# Side-chain swaps in a minibinder against a DUF732 protein

The target is a DUF732 domain-containing protein from Amycolatopsis.

Target sequence: MRTRKTMAVLALALVLAGCGSEAGPTPKGGGEVATDPAALATKLRVYTADTCFTAPEQQAPKGCAKYVTELGGTVGMVRQQVSAKHPNLNALADALDKNVAAYRAAQCDAVEAPGNPCSATLRAIADSVRDIKQVIDTQIANG

Starting binder sequence: SKGLSPEEFDKLFPKMVAEFKKEAKILKKQGLKDPKQFARDMMRKHGLEPDEILVDYLVRRYFQ

Predicted complex (target, then binder):
Amino acid sequence: MRTRKTMAVLALALVLAGCGSEAGPTPKGGGEVATDPAALATKLRVYTADTCFTAPEQQAPKGCAKYVTELGGTVGMVRQQVSAKHPNLNALADALDKNVAAYRAAQCDAVEAPGNPCSATLRAIADSVRDIKQVIDTQIANG
Amino acid sequence: SKGLSPEEFDKLFPKMVAEFKKEAKILKKQGLKDPKQFARDMMRKHGLEPDEILVDYLVRRYFQ
């Protein structure tokens, strides 16, 4: 049994990890990471490659539940990119948020067959994502 | 810079996702221990550079 050595190593590792460089500052939350426009652009590239984006009316709506959840979690990142040069991003974030809420309100995560309102809602989500991605990609290209 | 052009990505990514989805269904039942590494390996198999944002999405989307 070597559990005594493991405890000593853990204590030393914590001290070494914090030694000098981290002794003073407190950890900061993930809000600063969430404002990185390059991370948002990468997420949008993934979302627009999903079949829930490219062919929303062909999907079983319940099969898009996790895709919609990811998009709902992205709304805040989009709002963080709002600026005087891109004032319409807030309206685009509102549209995405509204369409995600509509998917949930129609309980589309339990709907197997394509058809409205869930297929139309998935198309509206896809349109919102396309519009947001166009603005974000332009913003990054312009620096 | 970021690897493939958008056109090359659009050609390869759907094929990779189709295989990933199929294999994830099987491997999830078998109790695969490292789904993120499986996603990285699958991306490389299809000529795609692994990106941790992409890997995390694939695992959340299809494995969990």

Every structure and outcome described here comes from computational prediction, not from measurement.

## Helix 1 beside the target's R45

The first variant carries the swap F9I in the binder's helix 1, and predicted binding is essentially unchanged. Phenylalanine lies against the target's R45, and the smaller isoleucine does the same. Nearby, the binder's F13 shifts from the target's A49 to R45, while the binder's P14 comes to rest on A49. The hydrocarbon stem of an arginine can accommodate either nonpolar side chain, which may explain the tie. The starting design remains the running best.

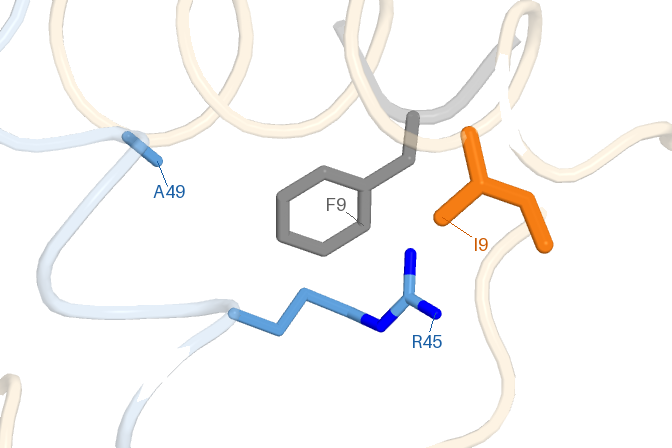
F9I beside the target's R45 and A49, with the old side chain in gray, the new one in orange and target residues in blue. Throughout, dashed lines are the polar contacts of just the one model drawn; a bond that most other predictions lack is treated as absent in the text.

## Helix 3 and the loop before it

R61P, in helix 3, is predicted to destabilize the complex greatly. The arginine forms a salt bridge with the target's D50, hydrogen-bonds to the backbone of its G63 and leans on its Y67. With proline, the binder can no longer be placed reliably on the target. Proline has neither the charge nor the reach of arginine, and it tends to distort a helix, so both the contacts and their scaffold may suffer. R61 stays.

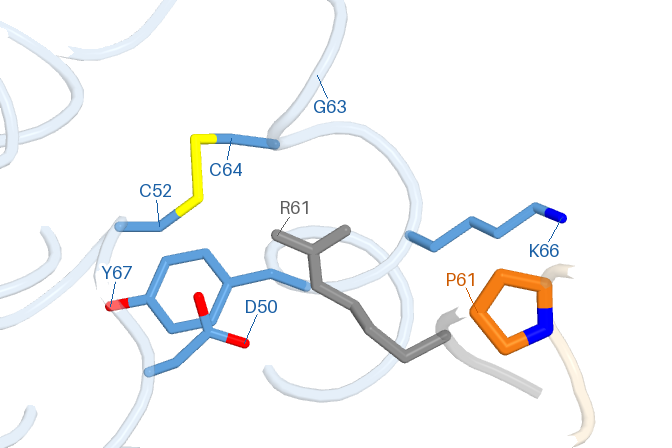
R61P laid onto the earlier design's pose, near the target's D50, G63, K66 and Y67.

The loop swap D51T is strongly disfavored by the calculation. The aspartate only grazes the target's T42, yet the threonine variant has no dependable binding geometry. So faint a contact does not explain the result. Aspartate just ahead of a helix often caps it, and one possibility is that D51 sets the start of helix 3 in a way threonine does not reproduce. The swap is dropped.

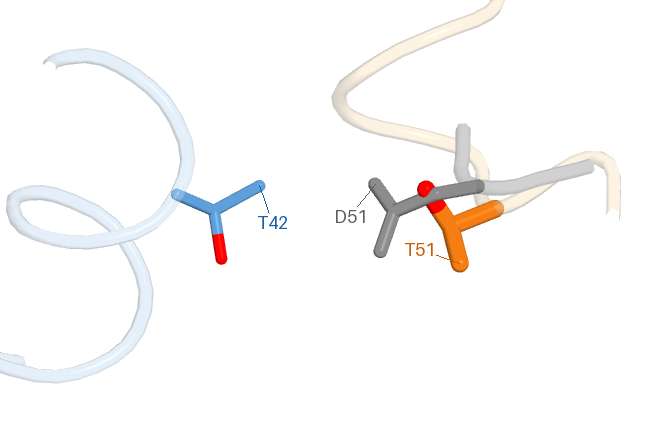
D51T overlaid on the earlier design's pose, with the target's T42.

With R60E, back in helix 3, predicted binding is reduced. The arginine makes a salt bridge with the target's E70, although it also sits near the like charge of the target's K43. Glutamate reverses both relationships in principle, but the modelled placement becomes uncertain. A reasonable inference is that pairing with E70 matters more than relieving repulsion from K43. The running best is still the starting design.

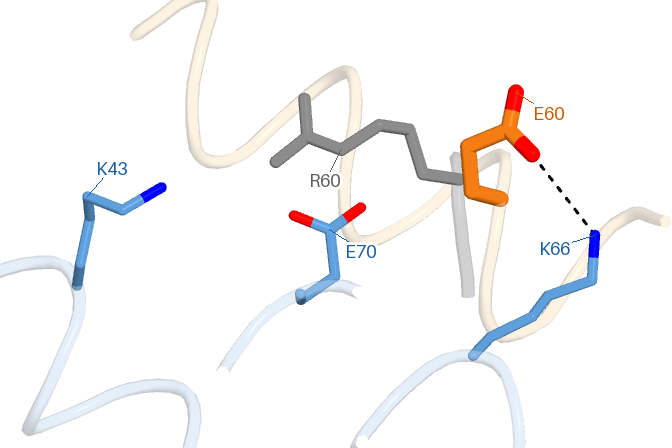
R60E with the target's K43, K66 and E70.

## Around the target's A49, D50 and T51

The next variant carries F13M in helix 1, and predicted binding is improved. Phenylalanine touches the target's A49, whereas methionine reaches both V46 and A49. Other parts of the helix engage too: the binder's P14 and V17 meet A49, and its K21 gains a hydrogen bond to the target's T51. A flexible, unbranched chain probably lets the helix settle where a rigid ring does not. This variant becomes the running best.

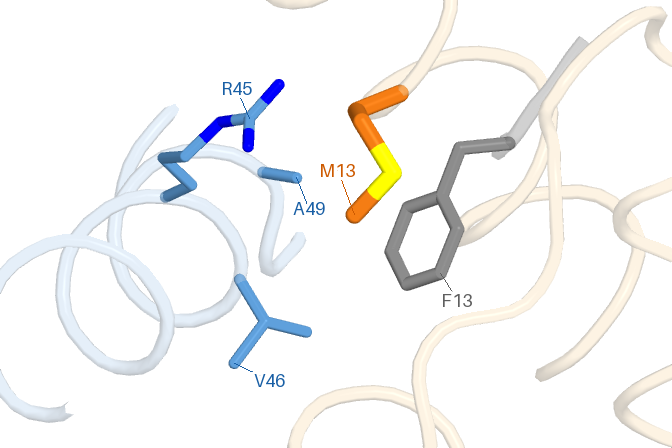
F13M with the target's R45, V46 and A49.

Y62F, in helix 3, is predicted to stabilize the complex. Removing the tyrosine hydroxyl removes a hydrogen bond to the target's D50, and the remaining ring only brushes that residue. The contacts alone do not account for the gain. An interface hydrogen bond has to repay the cost of stripping water from its partners, and this one may not, since D50 has other partners in the binder's Y57 and R61. F62 is carried forward with M13.

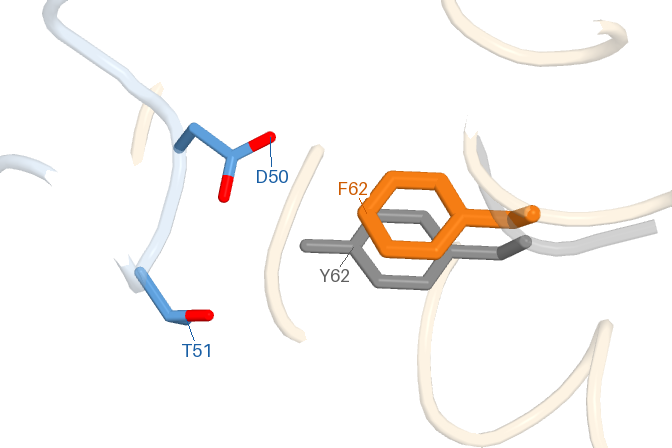
Y62F next to the target's D50 and T51.

The calculation disfavors K21H, in helix 1. In the running best, the lysine hydrogen-bonds to the target's T51 and Q59, while histidine keeps no consistent contact with the target. Histidine can form hydrogen bonds, but it is shorter and less flexible, so it probably cannot span the gap. Lysine is retained.

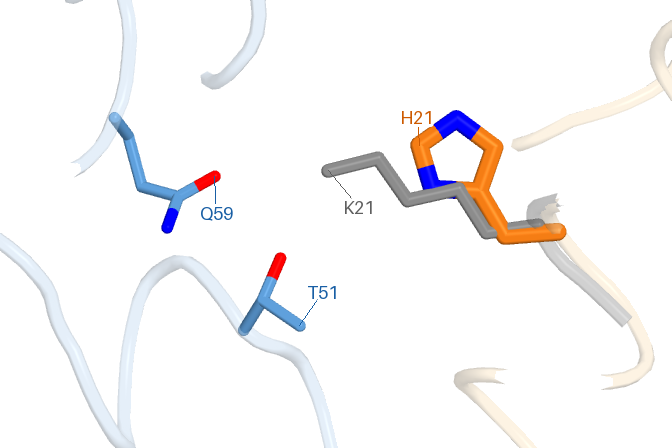
K21H with the target's T51 and Q59.

## Charged positions on helices 2 and 3

K36E reverses a charge on helix 2 and leaves predicted binding about the same. Neither the lysine nor the glutamate has a lasting contact with the target, which suggests that charge matters little at this position. The swap is not carried forward.

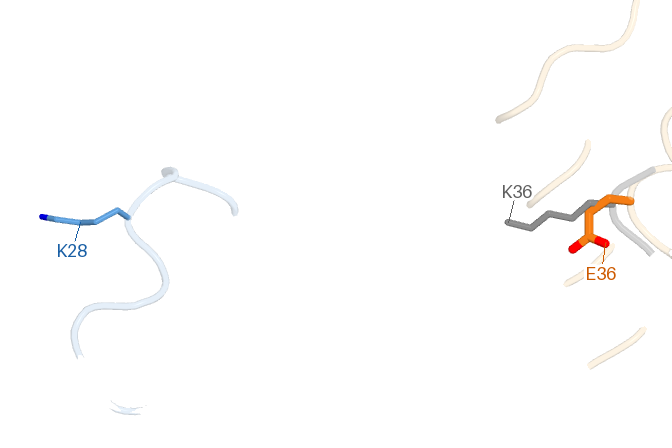
The binder's K36E, shown with the target's K28.

R61E, a charge reversal on helix 3, sharply reduces predicted binding. The arginine of the running best pairs with the target's D50, bonds to the backbone of its G63 and lies along its K66 and Y67. The glutamate variant yields no trustworthy arrangement of the complex. Repulsion from D50 is a likely contributor, and because proline also fares badly here, losing the arginine's own contacts is probably costly in itself. R61 stays.

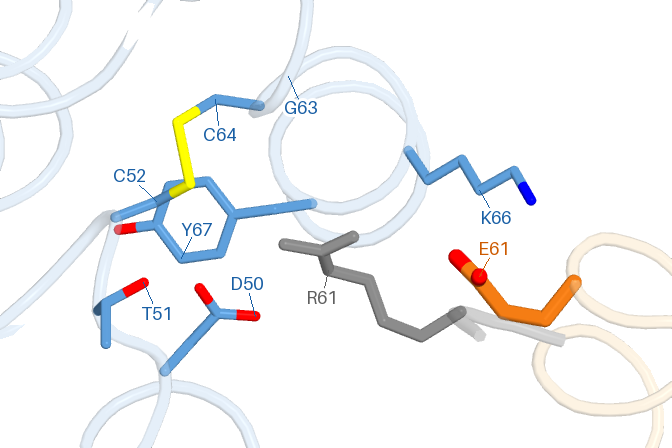
R61E among the target's D50, G63, K66 and Y67.

## The target-facing sides of helices 1 and 3

F9I is now made in the design carrying M13 and F62, and it is favored by the calculation. Position 9 rests against the target's R45 both before and after. Elsewhere, the binder's K28 is no longer close to the like-charged K66 of the target, while the binder's D10 draws near the like-charged D137 of the target. This exchange offers no clear explanation. The same swap makes no difference in the starting design, so its value appears to depend on the surrounding sequence. I9 joins the running best.

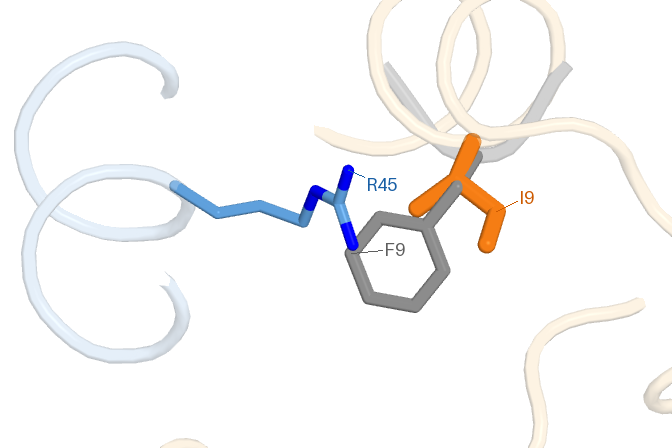
F9I against the target's R45.

Predicted binding falls steeply with M13W. The methionine now fits against the target's R45, V46 and A49, and with tryptophan the model finds no convincing way to dock the binder. Methionine ranks above both aromatic residues tried here, which suggests a tight space better suited to a slender chain than to a broad ring. M13 is kept.

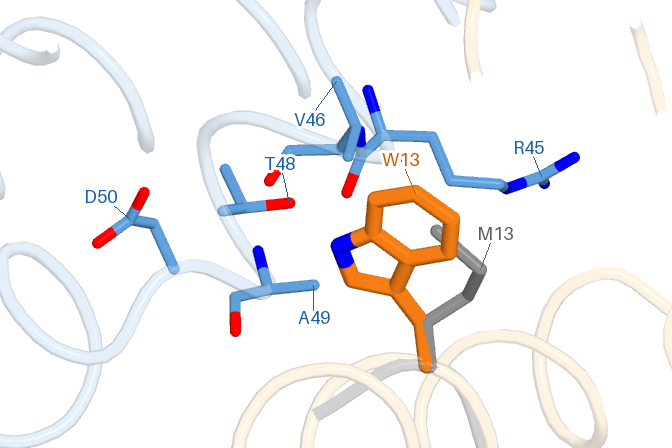
M13W superimposed on the earlier design's pose, near the target's R45, V46 and A49.

D10L, also in helix 1, is predicted to destabilize the complex severely. The aspartate forms salt bridges with the target's R45 and K133, despite the nearby negative charge of the target's D137. Leucine cannot pair with either, and the binder's position becomes unreliable. The attractions apparently outweigh the repulsion, and the running best keeps D10.

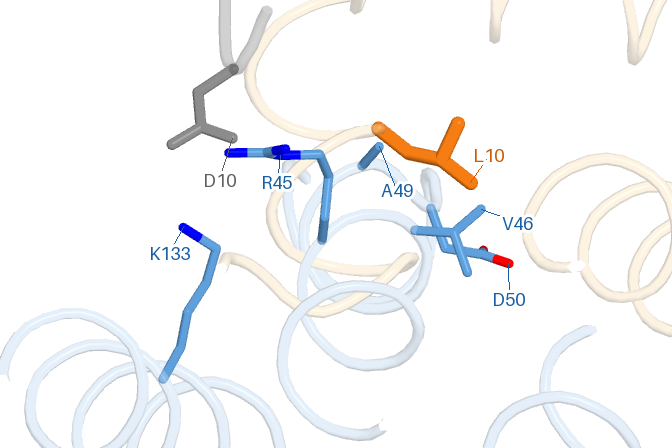
D10L laid onto the earlier design's pose, with target residues including R45 and K133.

The swap P14Y reduces predicted binding. Proline sits against the target's A49, whereas tyrosine leaves A49 and meets the target's T54. The binder's K21 also loses its hydrogen bond to the target's Q59, and the binder's K28 again approaches the target's K66. The large ring may nudge helix 1 out of its preferred position. This variant is set aside.

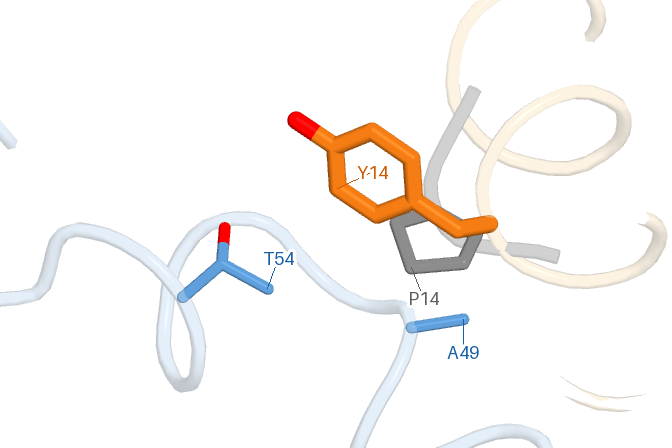
P14Y with the target's A49 and T54.

Y57K and F62I, made together in helix 3, are heavily disfavored by the calculation. Y57 lies against the target's V46, Y47 and E70 and hydrogen-bonds to its D50, while F62 has only a glancing contact with D50. The double variant has no well-defined placement. Losing the tyrosine is the more obvious suspect, but the two effects cannot be separated, and the β-branched isoleucine could also disturb the binder's own helix. Neither swap is kept.

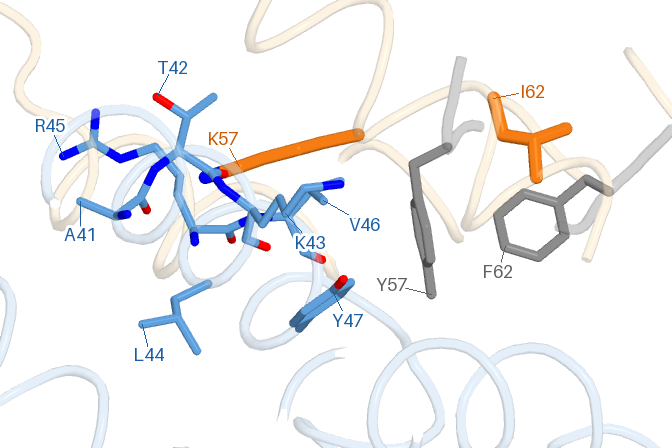
Y57K and F62I overlaid on the earlier design's pose, with target residues including K43, V46 and Y47.

V17M, in helix 1, is predicted to destabilize the complex. Valine touches the target's A49, and methionine extends to V46 and D50 as well. However, the binder's M13 loses its contact with V46, and its K21 loses the hydrogen bond to the target's T51. The binder's D10 moves away from the target's D137, evidently without making up the difference. The longer chain seems to gain contacts at its neighbors' expense, and V17 stays.

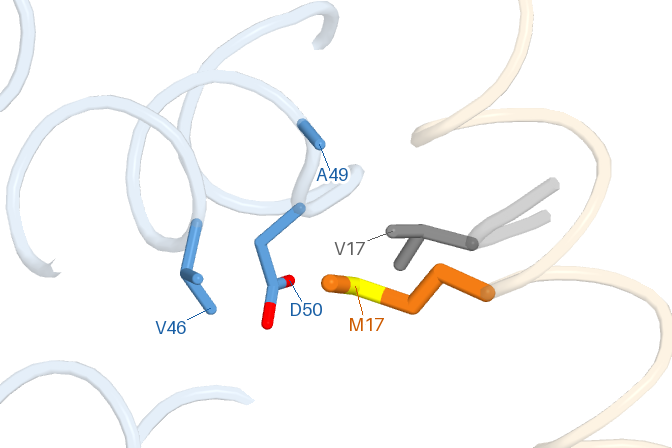
V17M beside the target's V46, A49 and D50.

## Along the target's helices, from T42 to E70

With R60Q, predicted binding is greatly reduced. Glutamine still touches the target's E70, but as a neutral residue it cannot form the arginine's salt bridge. The like-charge encounter with the target's K43 disappears too, which does not rescue the variant. Together with R60E, this points to positive charge as the useful property at position 60. Arginine is retained.

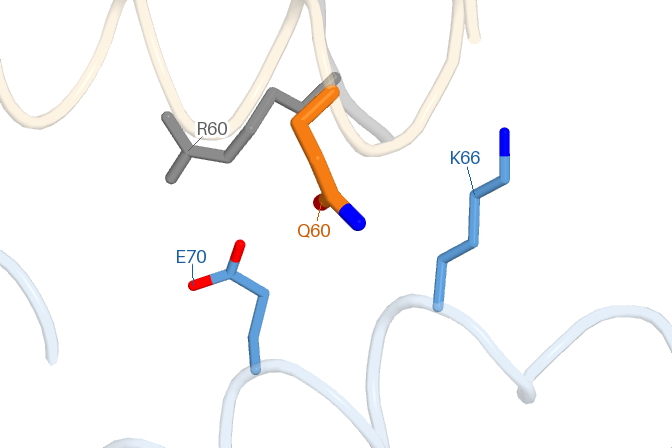
R60Q with the target's K66 and E70.

The next variant combines P14V in helix 1 with L54I in helix 3, and predicted binding is improved. Valine keeps proline's contact with the target's A49 and adds the target's T54, whereas the earlier tyrosine trades one for the other. Isoleucine covers the target's T42 and V46 just as leucine does, and the binder's M13 gives up its contact with V46. The gain could come from the valine's wider reach, from removing a helical proline or from the isoleucine's shape, and no variant isolates either swap. Both enter the running best.

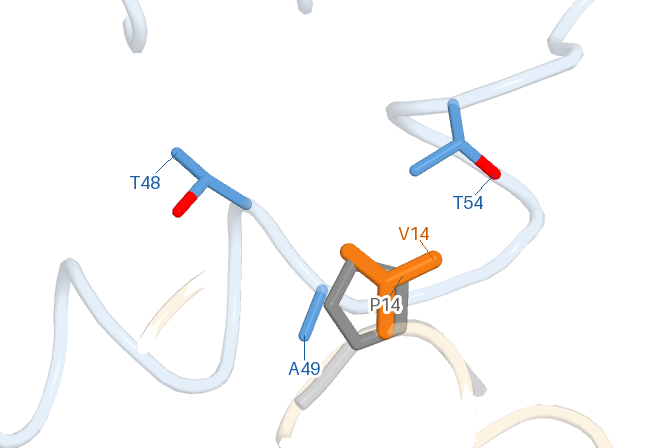
P14V with the target's T48, A49 and T54.

Pairing Y57K with R61Y is predicted to destabilize the complex markedly. K57 lies along the target's K43, V46 and Y47, hydrogen-bonds to Y47 and forms a salt bridge with the target's E70. It also brings positive charge close to K43 and gives up the tyrosine's hydrogen bond to the target's D50. Y61 touches the target's V46, K66, Y67 and E70 and hydrogen-bonds to D50, but the arginine's salt bridge and its bond to the target's G63 backbone are gone.

Helix 1 loosens as well, as the binder's M13, V14 and K21 lose the target's A49, T54 and T51, respectively. Plausible new contacts can therefore accompany a much poorer prediction, perhaps here because D50 loses its charged partner. Neither swap can be blamed alone, and both are discarded.

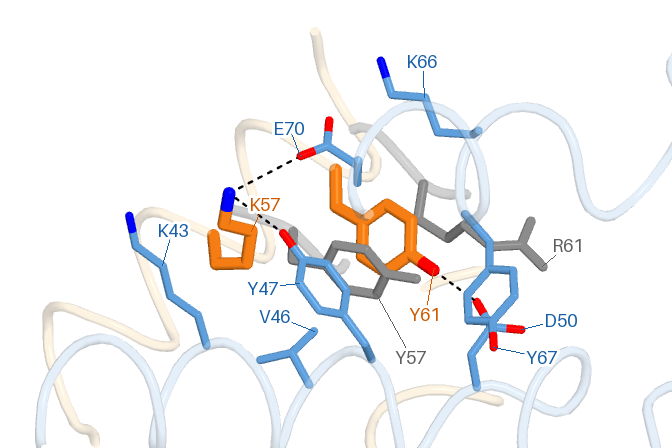
Y57K and R61Y among the target's K43, V46, Y47, D50, K66, Y67 and E70.

After I54V, predicted binding is effectively unchanged. Isoleucine reaches the target's T42 and V46, while valine, one carbon smaller, keeps only V46. The contact between this position and T42 therefore seems to contribute little. The running best keeps I54.

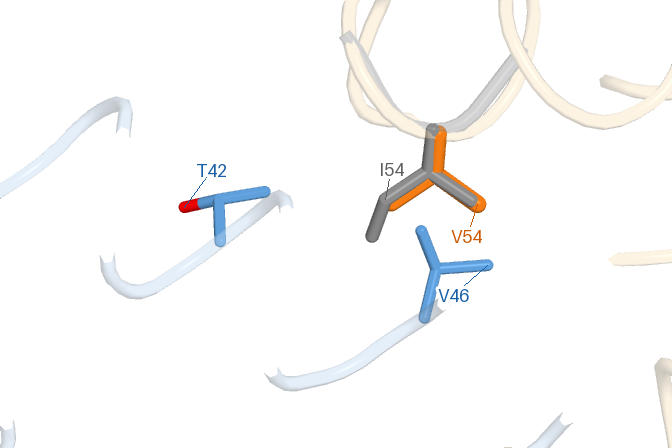
I54V with the old binder laid onto the new pose, beside the target's T42 and V46.

## The interface as a whole

The best design overall is the variant that adds P14V and L54I to F13M, Y62F and F9I. Its predicted binding is greatly improved over the start, and its interface is modelled with confidence.

Final binder sequence: SKGLSPEEIDKLMVKMVAEFKKEAKILKKQGLKDPKQFARDMMRKHGLEPDEIIVDYLVRRFFQ

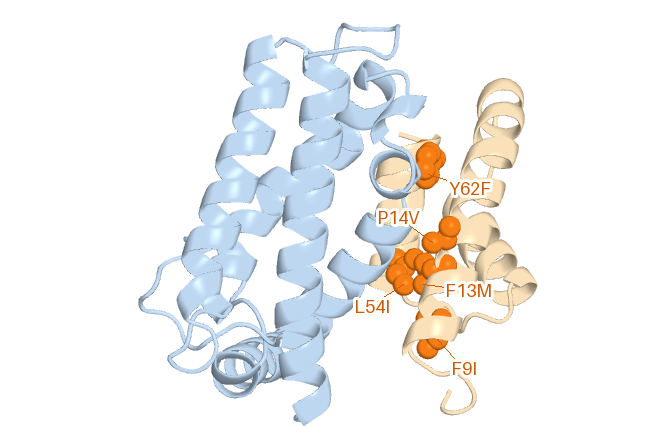
The whole final complex, with the target in pale blue, the binder in pale orange and side chains that differ from the start as orange spheres.

The predictions favor a binder that meets this target with helices 1 and 3 and answers its charges. The binder's D10 pairs with the target's R45 and K133, its R60 with the target's E70, and its R61 with the target's D50. A long hydrogen-bond donor, lysine, is favored at binder position 21, where it reaches the target's T51 and Q59. The binder's Y57 combines aromatic packing with a hydrogen bond to D50 and appears worth keeping, although it is replaced only in double variants. The binder's I53, against the target's A39, T42 and K43, and its Q64, against the target's K66, also belong to the interface but are untested.

Over the target's V46 and A49, the calculation prefers nonpolar side chains of modest size: methionine at binder position 13, valine at 17, valine at 14 as tested alongside I54, and isoleucine or valine at 54. It also prefers phenylalanine to tyrosine at 62 and, once M13 and F62 are present, isoleucine to phenylalanine at 9.

The predictions argue against neutralizing or reversing the paired charges, placing large rings at binder positions 13 or 14, lengthening 17 or shortening 21. They also disfavor proline at 61 and threonine in place of the loop's D51, a residue that seems to matter despite having almost no contact with the target.